# An antibody Fv against a DUF1902 protein from Bosea sp.

An exposed aspartate marks the binding site on the target, a DUF1902 domain-containing protein from Bosea sp. It lies in an acidic helical stretch, bordered by strands and loops.

Target sequence: MDSKLALRVFVSHDAANSVWFVVESDIPGLNVEAPSLDALVEAVTDLAPDLIGDNMRDRDRASSEIAISIRHQLTVKPLQAA

Starting Fv: VH: QVQLVQSGAEVKKPGSSVKVSCKASGGTGRRQFISWVRQAPGQGLEWMGWILIRYGVFNYAQKFQGRVIITADESSNTAYMELNSLKSEDTAVYYCAKMNYGSSYDDDDGNGGALGIWGQGTMVTVSS VL: DIVLTQTPLSLPVSLGDQASISCRSSQSILFYNGIDRFHWYLQKPGQSPKLLIYKASNRASGVPDRFSGSGSGTDFTLKISRVEAEDLGVYFCSQEDVNMRWTFGAGTKLELK

Backbone model:
């Protein structure tokens, strides 16, 4: 796997509306929303080969395999010490 | 051949909601995108959003954000469009239409995102 | 936001005339594969819209060869070499942007003089 061709897809959760969505993506055309993270990941995996081929330059497709990193940052509050 | 069959006409009061169904029969492949497009009497076509039935992923037109909910039931191969807080200007025929996305694979119709198959339309009348 | 401007909005014809309908996009959307995702539809009276031309110039299945599409970038044209009665109705152009969102033109009504 060519590490220079790792493409990033940033996702977030809208808890009020119970949807997951793409915030930002190195792959143009992935402005989608989903009812679950699993559905979003499956759709990204299914669509990415075509979107890369359609929307990105040949040099970005030179590798036989392209890694996709799906990222979501969580913020948590540690338990309080008694 | 894919056929899209929509639910029947509805008469609604302002402030209520409507939910229109679109059953895709004869569909193949995992990339059945269903778009919703409406047409007010004597007016043009207005895209509302799409859903990919297999995964339930969707995209809404900005005009309808906050009022439209598009869902799918993969087991029945049916898409749904719900429009909330209806006003008289929402009186329209609501169409579903299918596309297959993908240029790197030989998809069913090869239309490159074009809306190749349309349902018969569902008239929604909003009146007091 | 893409805006599609169709001209004319009404096109009176006699049967057998040539007809030409223009659609101008406010933005050029060119995918790296060189394809314009620009399409034409016909809506006959009392019917659902029907795809005529996809990707600017390709006729959909069953569309007669008197229909032709041309153009690229921002300027697109639909031509009918000899108008027949079955061609009457409203013609819509459409374009898909890179985020898979759709815009339609306002329509051109092809009607008898």

The structures, and the effect of every swap, are computed predictions rather than measurements. Numbering is sequential along each chain, making that aspartate target Asp46. Each trial is compared with the incumbent, the best design so far.

## The light-chain loops near target Asp54

The first trial, light-chain p.Phe31Asp, scores below the starting design. The CDR-L1 phenylalanine rests against target Asn55, whereas the aspartate only grazes target Asp54. Hydrogen bonds appear elsewhere, but placing an acid beside an acid may outweigh them.

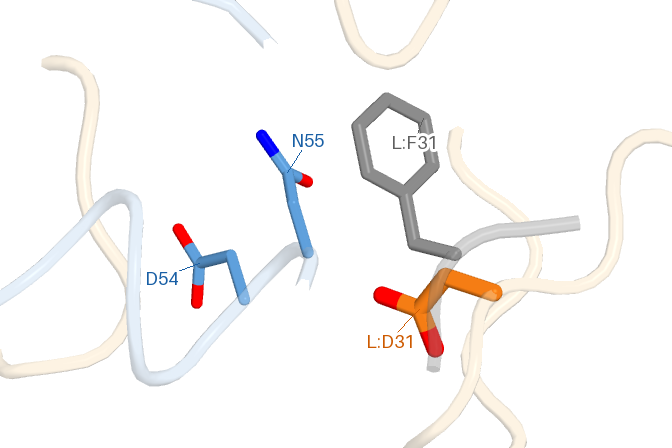
Light-chain p.Phe31Asp, with the old side chain gray, the new one orange, and target Asp54 and Asn55 blue. Here and below, any dashes link polar atoms that lie close in one sampled model; only those that persist from model to model count as bonds in the text.

Heavy-chain p.Ser103Asp / light-chain p.Asn33Asp / light-chain p.Asn99Pro also scores below the incumbent. The first two swaps, in CDR-H3 and CDR-L1, each remove a hydrogen bond to target Asp54, while the CDR-L3 proline trades contact with target Asn31 for Gly29. Charge repulsion is plausible, although no swap is isolated.

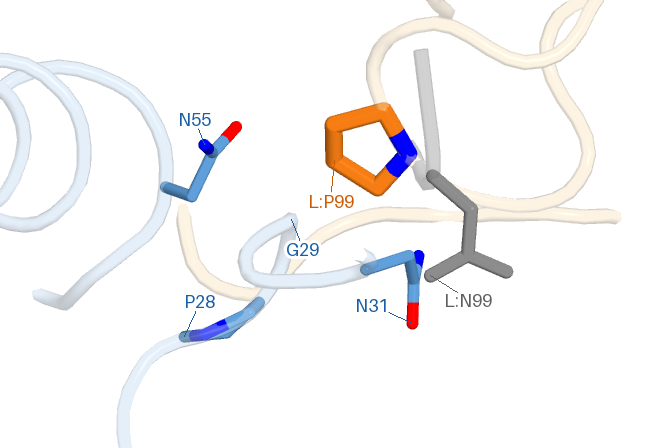
Light-chain p.Asn99Pro beside target Pro28, Gly29, Asn31 and Asn55.

## The heavy-chain loops along the acidic helix

With heavy-chain p.Arg31Asn, the design scores far below the incumbent. This CDR-H1 arginine forms salt bridges with target Asp46 and Asp50 and hydrogen-bonds to the Asp46 backbone. The variant cannot be placed reliably, probably because a short, neutral amide can neither span the two acids nor offset their charge.

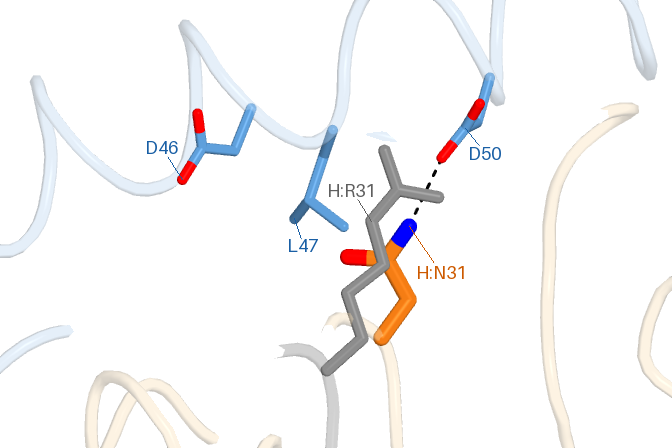
Heavy-chain p.Arg31Asn with target Asp46, Leu47 and Asp50.

The combination heavy-chain p.Arg31Asn / p.Tyr101Thr / p.Gly102Met likewise scores far below. Besides the arginine, it removes a CDR-H3 ring lying on target Leu51 and enlarges a glycine that skims target Asp50. No dependable complex emerges, and losing the arginine could alone account for that.

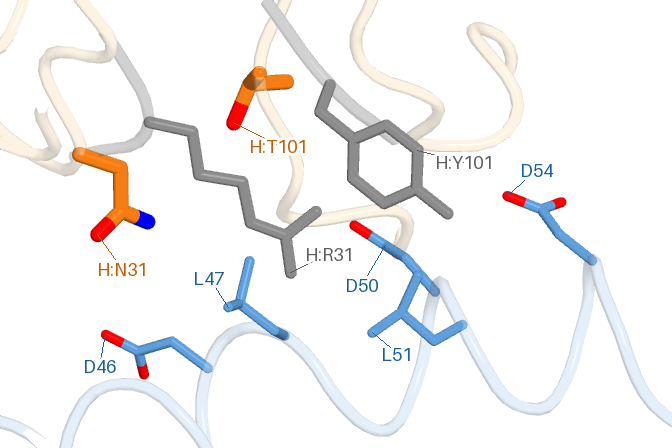
Heavy-chain p.Arg31Asn / p.Tyr101Thr near target Asp46, Asp50 and Leu51.

Heavy-chain p.Tyr55Met / heavy-chain p.Tyr101Arg / light-chain p.Asn99Leu scores far below the incumbent. In CDR-H2, heavy-chain Tyr55 covers target Glu42, Ala43 and Asp46 and hydrogen-bonds to the last. Methionine has neither its ring nor its hydroxyl, but the partners of target Leu51 and Asn31 change too, and the uncertain geometry leaves the cause open.

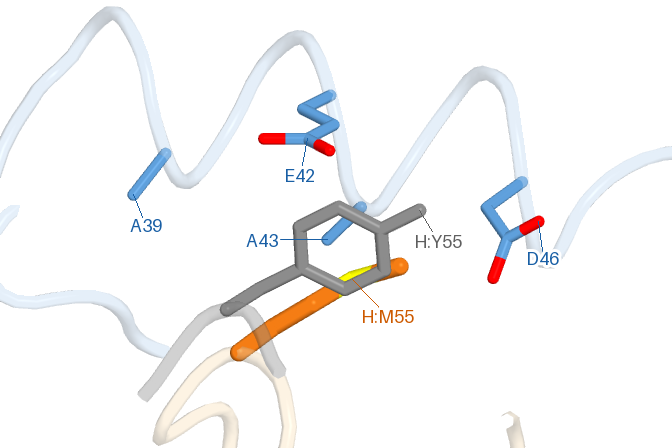
Heavy-chain p.Tyr55Met against target Glu42, Ala43 and Asp46.

A trial of heavy-chain p.Arg31Ala / heavy-chain p.Tyr101Lys / light-chain p.Asn99Leu also scores far below. Alanine cannot make the arginine's salt bridges, the ring on target Leu51 is again missing, and the docking is unresolved. In this combination, adding a positive charge in another loop does not compensate.

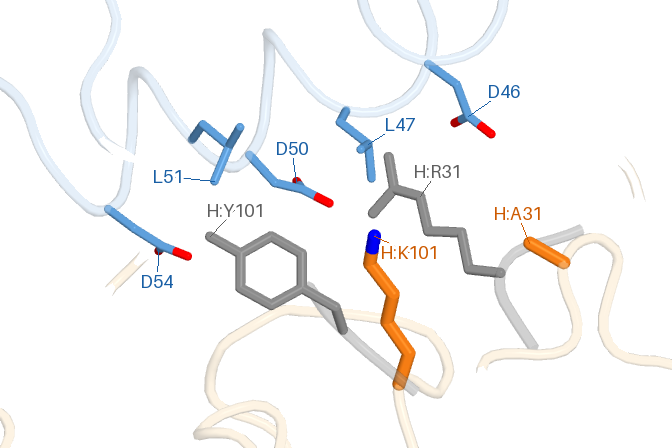
Heavy-chain p.Arg31Ala / p.Tyr101Lys, overlaid on the incumbent's pose, with target Asp46, Asp50 and Leu51.

For heavy-chain p.Tyr55Arg / heavy-chain p.Gly56Glu / light-chain p.Tyr32His, the score is far below the incumbent's. The swaps replace the ring over target Ala43, a glycine brushing target Glu33 to Pro35, and a ring against target Asn55 to Arg57. Glutamate may crowd the strand or repel target Glu33, but the model is too uncertain to show this.

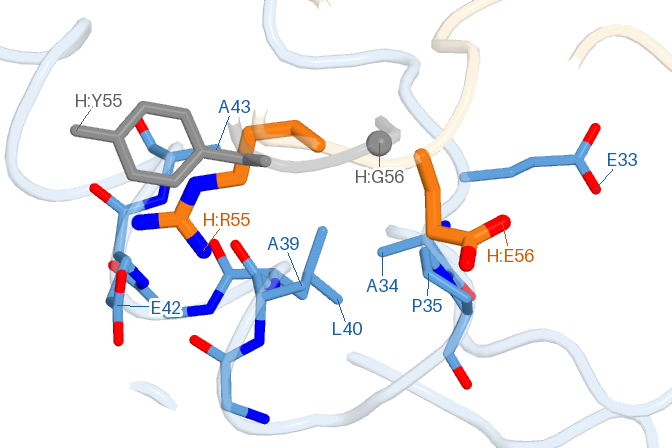
Heavy-chain p.Tyr55Arg / p.Gly56Glu, overlaid on the incumbent's pose, near target Glu33, Pro35, Glu42 and Ala43.

## The target loops and the aromatic contacts

Light-chain p.Asn99Ser scores above the starting design and becomes the incumbent. Where asparagine simply leaned on target Asn31, serine hydrogen-bonds to it and touches target Gly29. Light-chain Val98 also gains contact with Gly29, and heavy-chain Tyr101 with target Asp50. A smaller polar side chain seems to let CDR-L3 settle closer to the target loop.

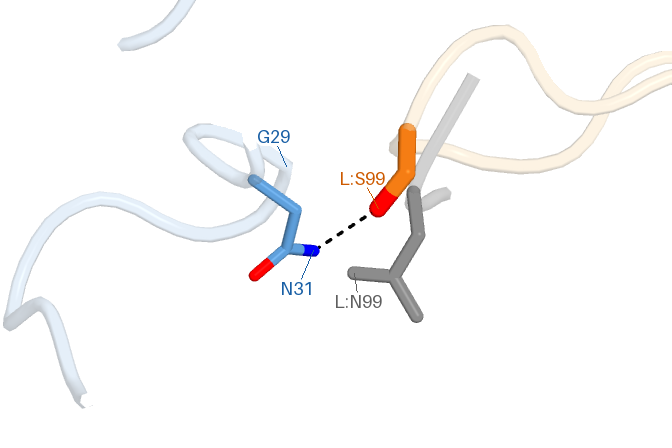
Light-chain p.Asn99Ser beside target Gly29 and Asn31.

On this background, heavy-chain p.Tyr55Lys scores far below the incumbent. The tyrosine lay across the helix and hydrogen-bonded to target Asp46, whereas the lysine variant has no trustworthy placement. Despite the surrounding acids, this position appears to need a broad ring more than a positive charge.

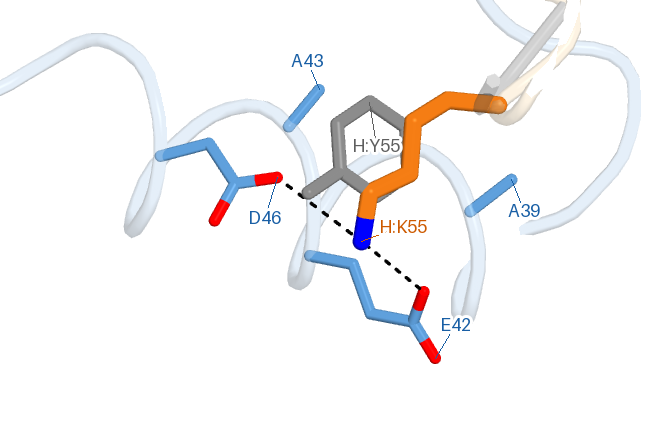
Heavy-chain p.Tyr55Lys with target Glu42, Ala43 and Asp46.

The pair heavy-chain p.Thr28Ile / light-chain p.Tyr32Gly scores below the incumbent. Heavy-chain position 28 makes no lasting contact in either form. Glycine gives up the tyrosine's packing on target Asn55, Met56 and Arg57 and its backbone hydrogen bond with target Asp54. Other residues pick up bonds to Asp54, but heavy-chain Arg31 loses its hold on target Asp46 and Leu47. The missing ring is a plausible cause, though it is not tested alone.

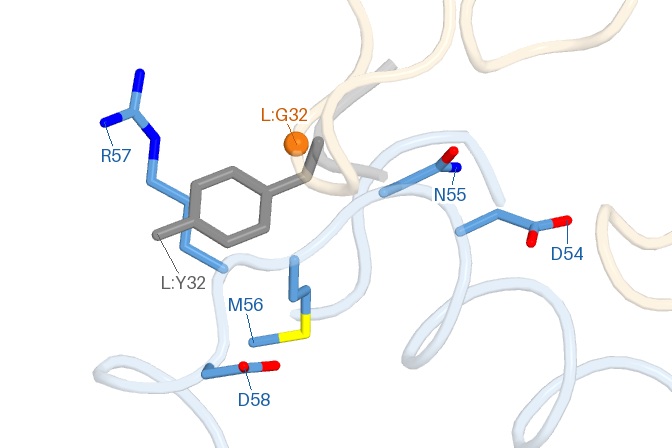
Light-chain p.Tyr32Gly along target Asp54 to Asp58.

Heavy-chain p.Trp50Ile, by itself, scores far below the incumbent. The CDR-H2 tryptophan sits on target Val32, and without it the Fv's orientation is unsettled. Isoleucine is also hydrophobic, so the indole's size and flatness probably matter, perhaps also in supporting nearby loops.

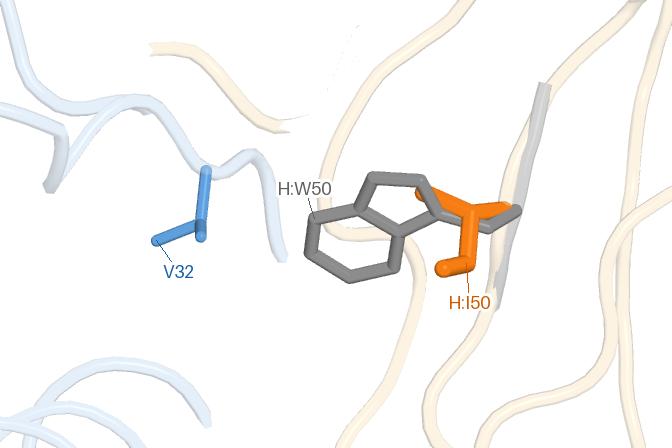
Heavy-chain p.Trp50Ile, overlaid on the incumbent's pose, with target Val32.

Heavy-chain p.Tyr55Trp / p.Ser103Lys scores about level with the incumbent and is not carried forward. Tryptophan preserves the packing on target Glu42 and Ala43 and the hydrogen bond to Asp46. Lysine finds no steady partner where serine grazed target Asp50, and heavy-chain Arg30 loses its salt bridge to target Asp46. Heavy-chain position 55 thus seems to tolerate another aromatic hydrogen-bond donor.

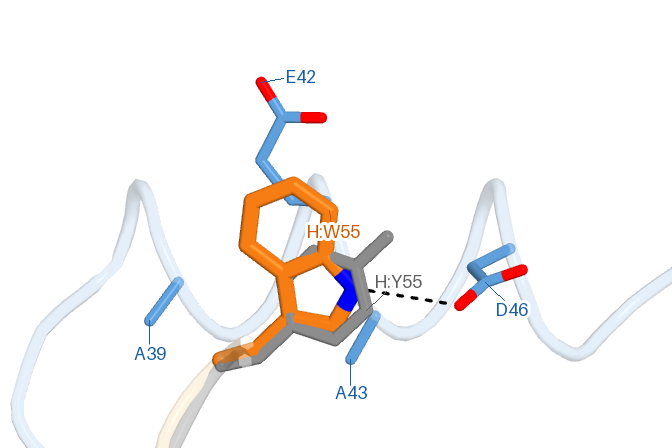
Heavy-chain p.Tyr55Trp against target Glu42, Ala43 and Asp46.

## CDR-H2 and the target strand

Together, heavy-chain p.Val57Ala / light-chain p.Phe31Asn score above the incumbent, and both are kept. Alanine only skims target Ala34 and Ala43, where valine packed, and asparagine drops the phenylalanine's now faint contact with target Asp54 and Asn55. Light-chain Ser99 gains a hydrogen bond to the target Gly29 backbone, while light-chain Asn33 loses one to target Asp54. These contacts do not clearly explain the gain.

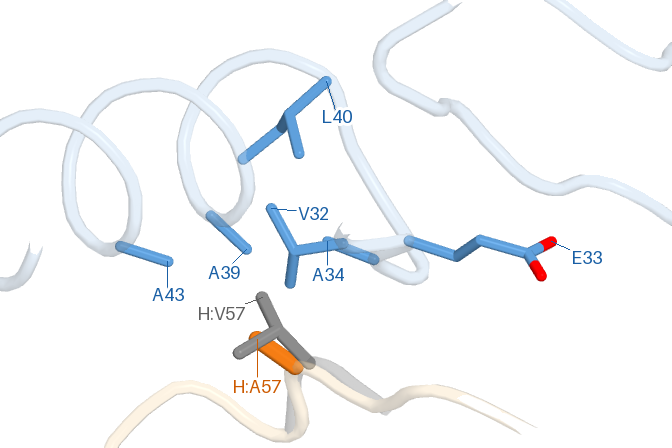
Heavy-chain p.Val57Ala near target Val32, Glu33, Ala34 and Ala43.

Heavy-chain p.Ala57Trp / p.Phe58Asn scores far below the new incumbent. The phenylalanine lies against target Val19, Glu33 and Ala34, and its backbone pairs with that of Glu33. The variant yields no reliable arrangement. Removing that ring, forcing an indole in next to it, or both may disrupt the pairing.

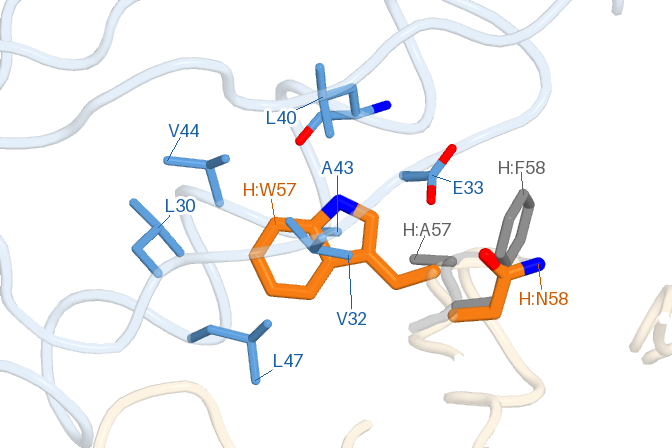
Heavy-chain p.Ala57Trp / p.Phe58Asn, overlaid on the incumbent's pose, near target Val32, Glu33 and Ala43.

## The contacts around target Asn55

With heavy-chain p.Gln32Leu / heavy-chain p.Asp109Glu / light-chain p.Arg37Tyr, the design scores far below the incumbent. Of the original residues, only the arginine steadily engages the target, hydrogen-bonding to Asn55. Losing that bond and a positive charge near target Asp54 may be responsible, but the complex is poorly defined and the other swaps could alter loop shape.

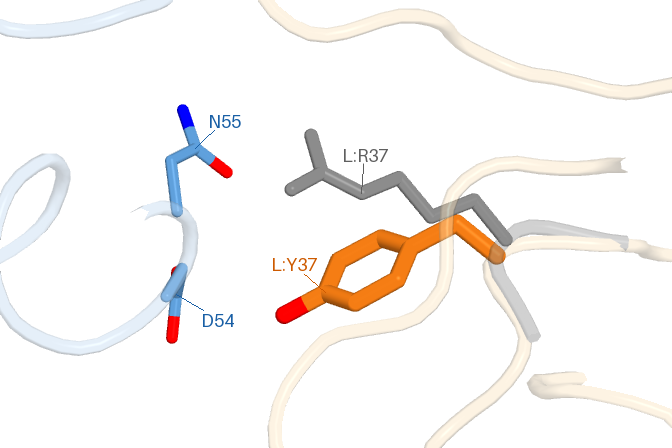
Light-chain p.Arg37Tyr, overlaid on the incumbent's pose, with target Asp54 and Asn55.

Heavy-chain p.Asn100Gly / light-chain p.Val98Ile / light-chain p.Trp102Ser scores above the incumbent and replaces it. The CDR-L3 isoleucine retains valine's contacts with target Gly29 and Asn55, reaches target Pro28, and adds a hydrogen bond from its backbone to Asn55. The other two positions have no stable target contact before or after. Fuller packing may help, but so may changes in loop flexibility, so the credit cannot be divided.

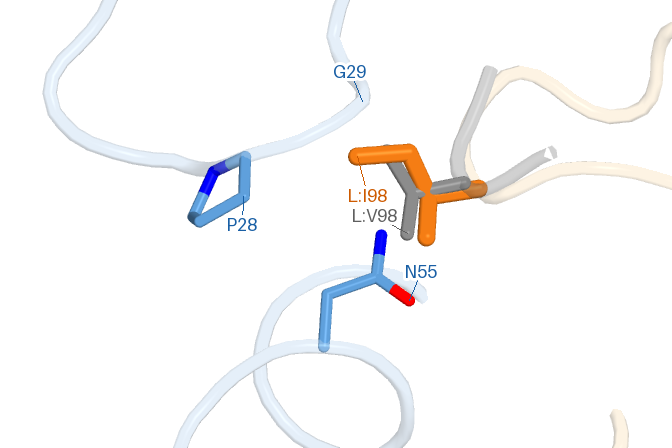
Light-chain p.Val98Ile beside target Pro28, Gly29 and Asn55.

## The interface as a whole

The best design carries heavy-chain p.Val57Ala / p.Asn100Gly and light-chain p.Phe31Asn / p.Val98Ile / p.Asn99Ser / p.Trp102Ser. It scores far above the start, and its interface is confidently predicted.

Final Fv: VH: QVQLVQSGAEVKKPGSSVKVSCKASGGTGRRQFISWVRQAPGQGLEWMGWILIRYGAFNYAQKFQGRVIITADESSNTAYMELNSLKSEDTAVYYCAKMGYGSSYDDDDGNGGALGIWGQGTMVTVSS VL: DIVLTQTPLSLPVSLGDQASISCRSSQSILNYNGIDRFHWYLQKPGQSPKLLIYKASNRASGVPDRFSGSGSGTDFTLKISRVEAEDLGVYFCSQEDISMRSTFGAGTKLELK

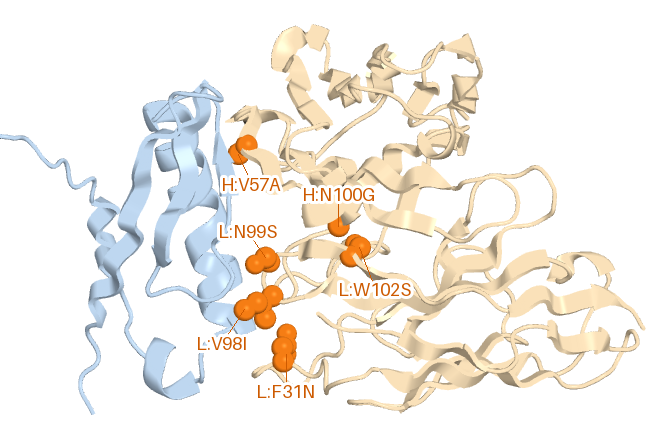
The final complex, with the target pale blue, the binder pale orange, and side chains that differ from the start as orange spheres.

The predictions favor a heavy chain that meets the acidic helix with Arg31, bridging target Asp46 and Asp50, and with an aromatic hydrogen-bond donor at position 55, while Trp50 covers target Val32. They also support keeping heavy-chain Phe58 and Tyr101 and light-chain Tyr32 and Arg37, although that evidence comes only from combined swaps. Against the target loop from Pro28 to Asn31, they favor a small, polar serine at light-chain position 99 and, less certainly, isoleucine at 98.

The same predictions argue against new acids near target Asp54, against stripping the rings that pack firmly on the target and, tentatively, against bulk at heavy-chain position 57. Even on this acidic surface, added positive charge is not expected to replace a well-fitted aromatic side chain.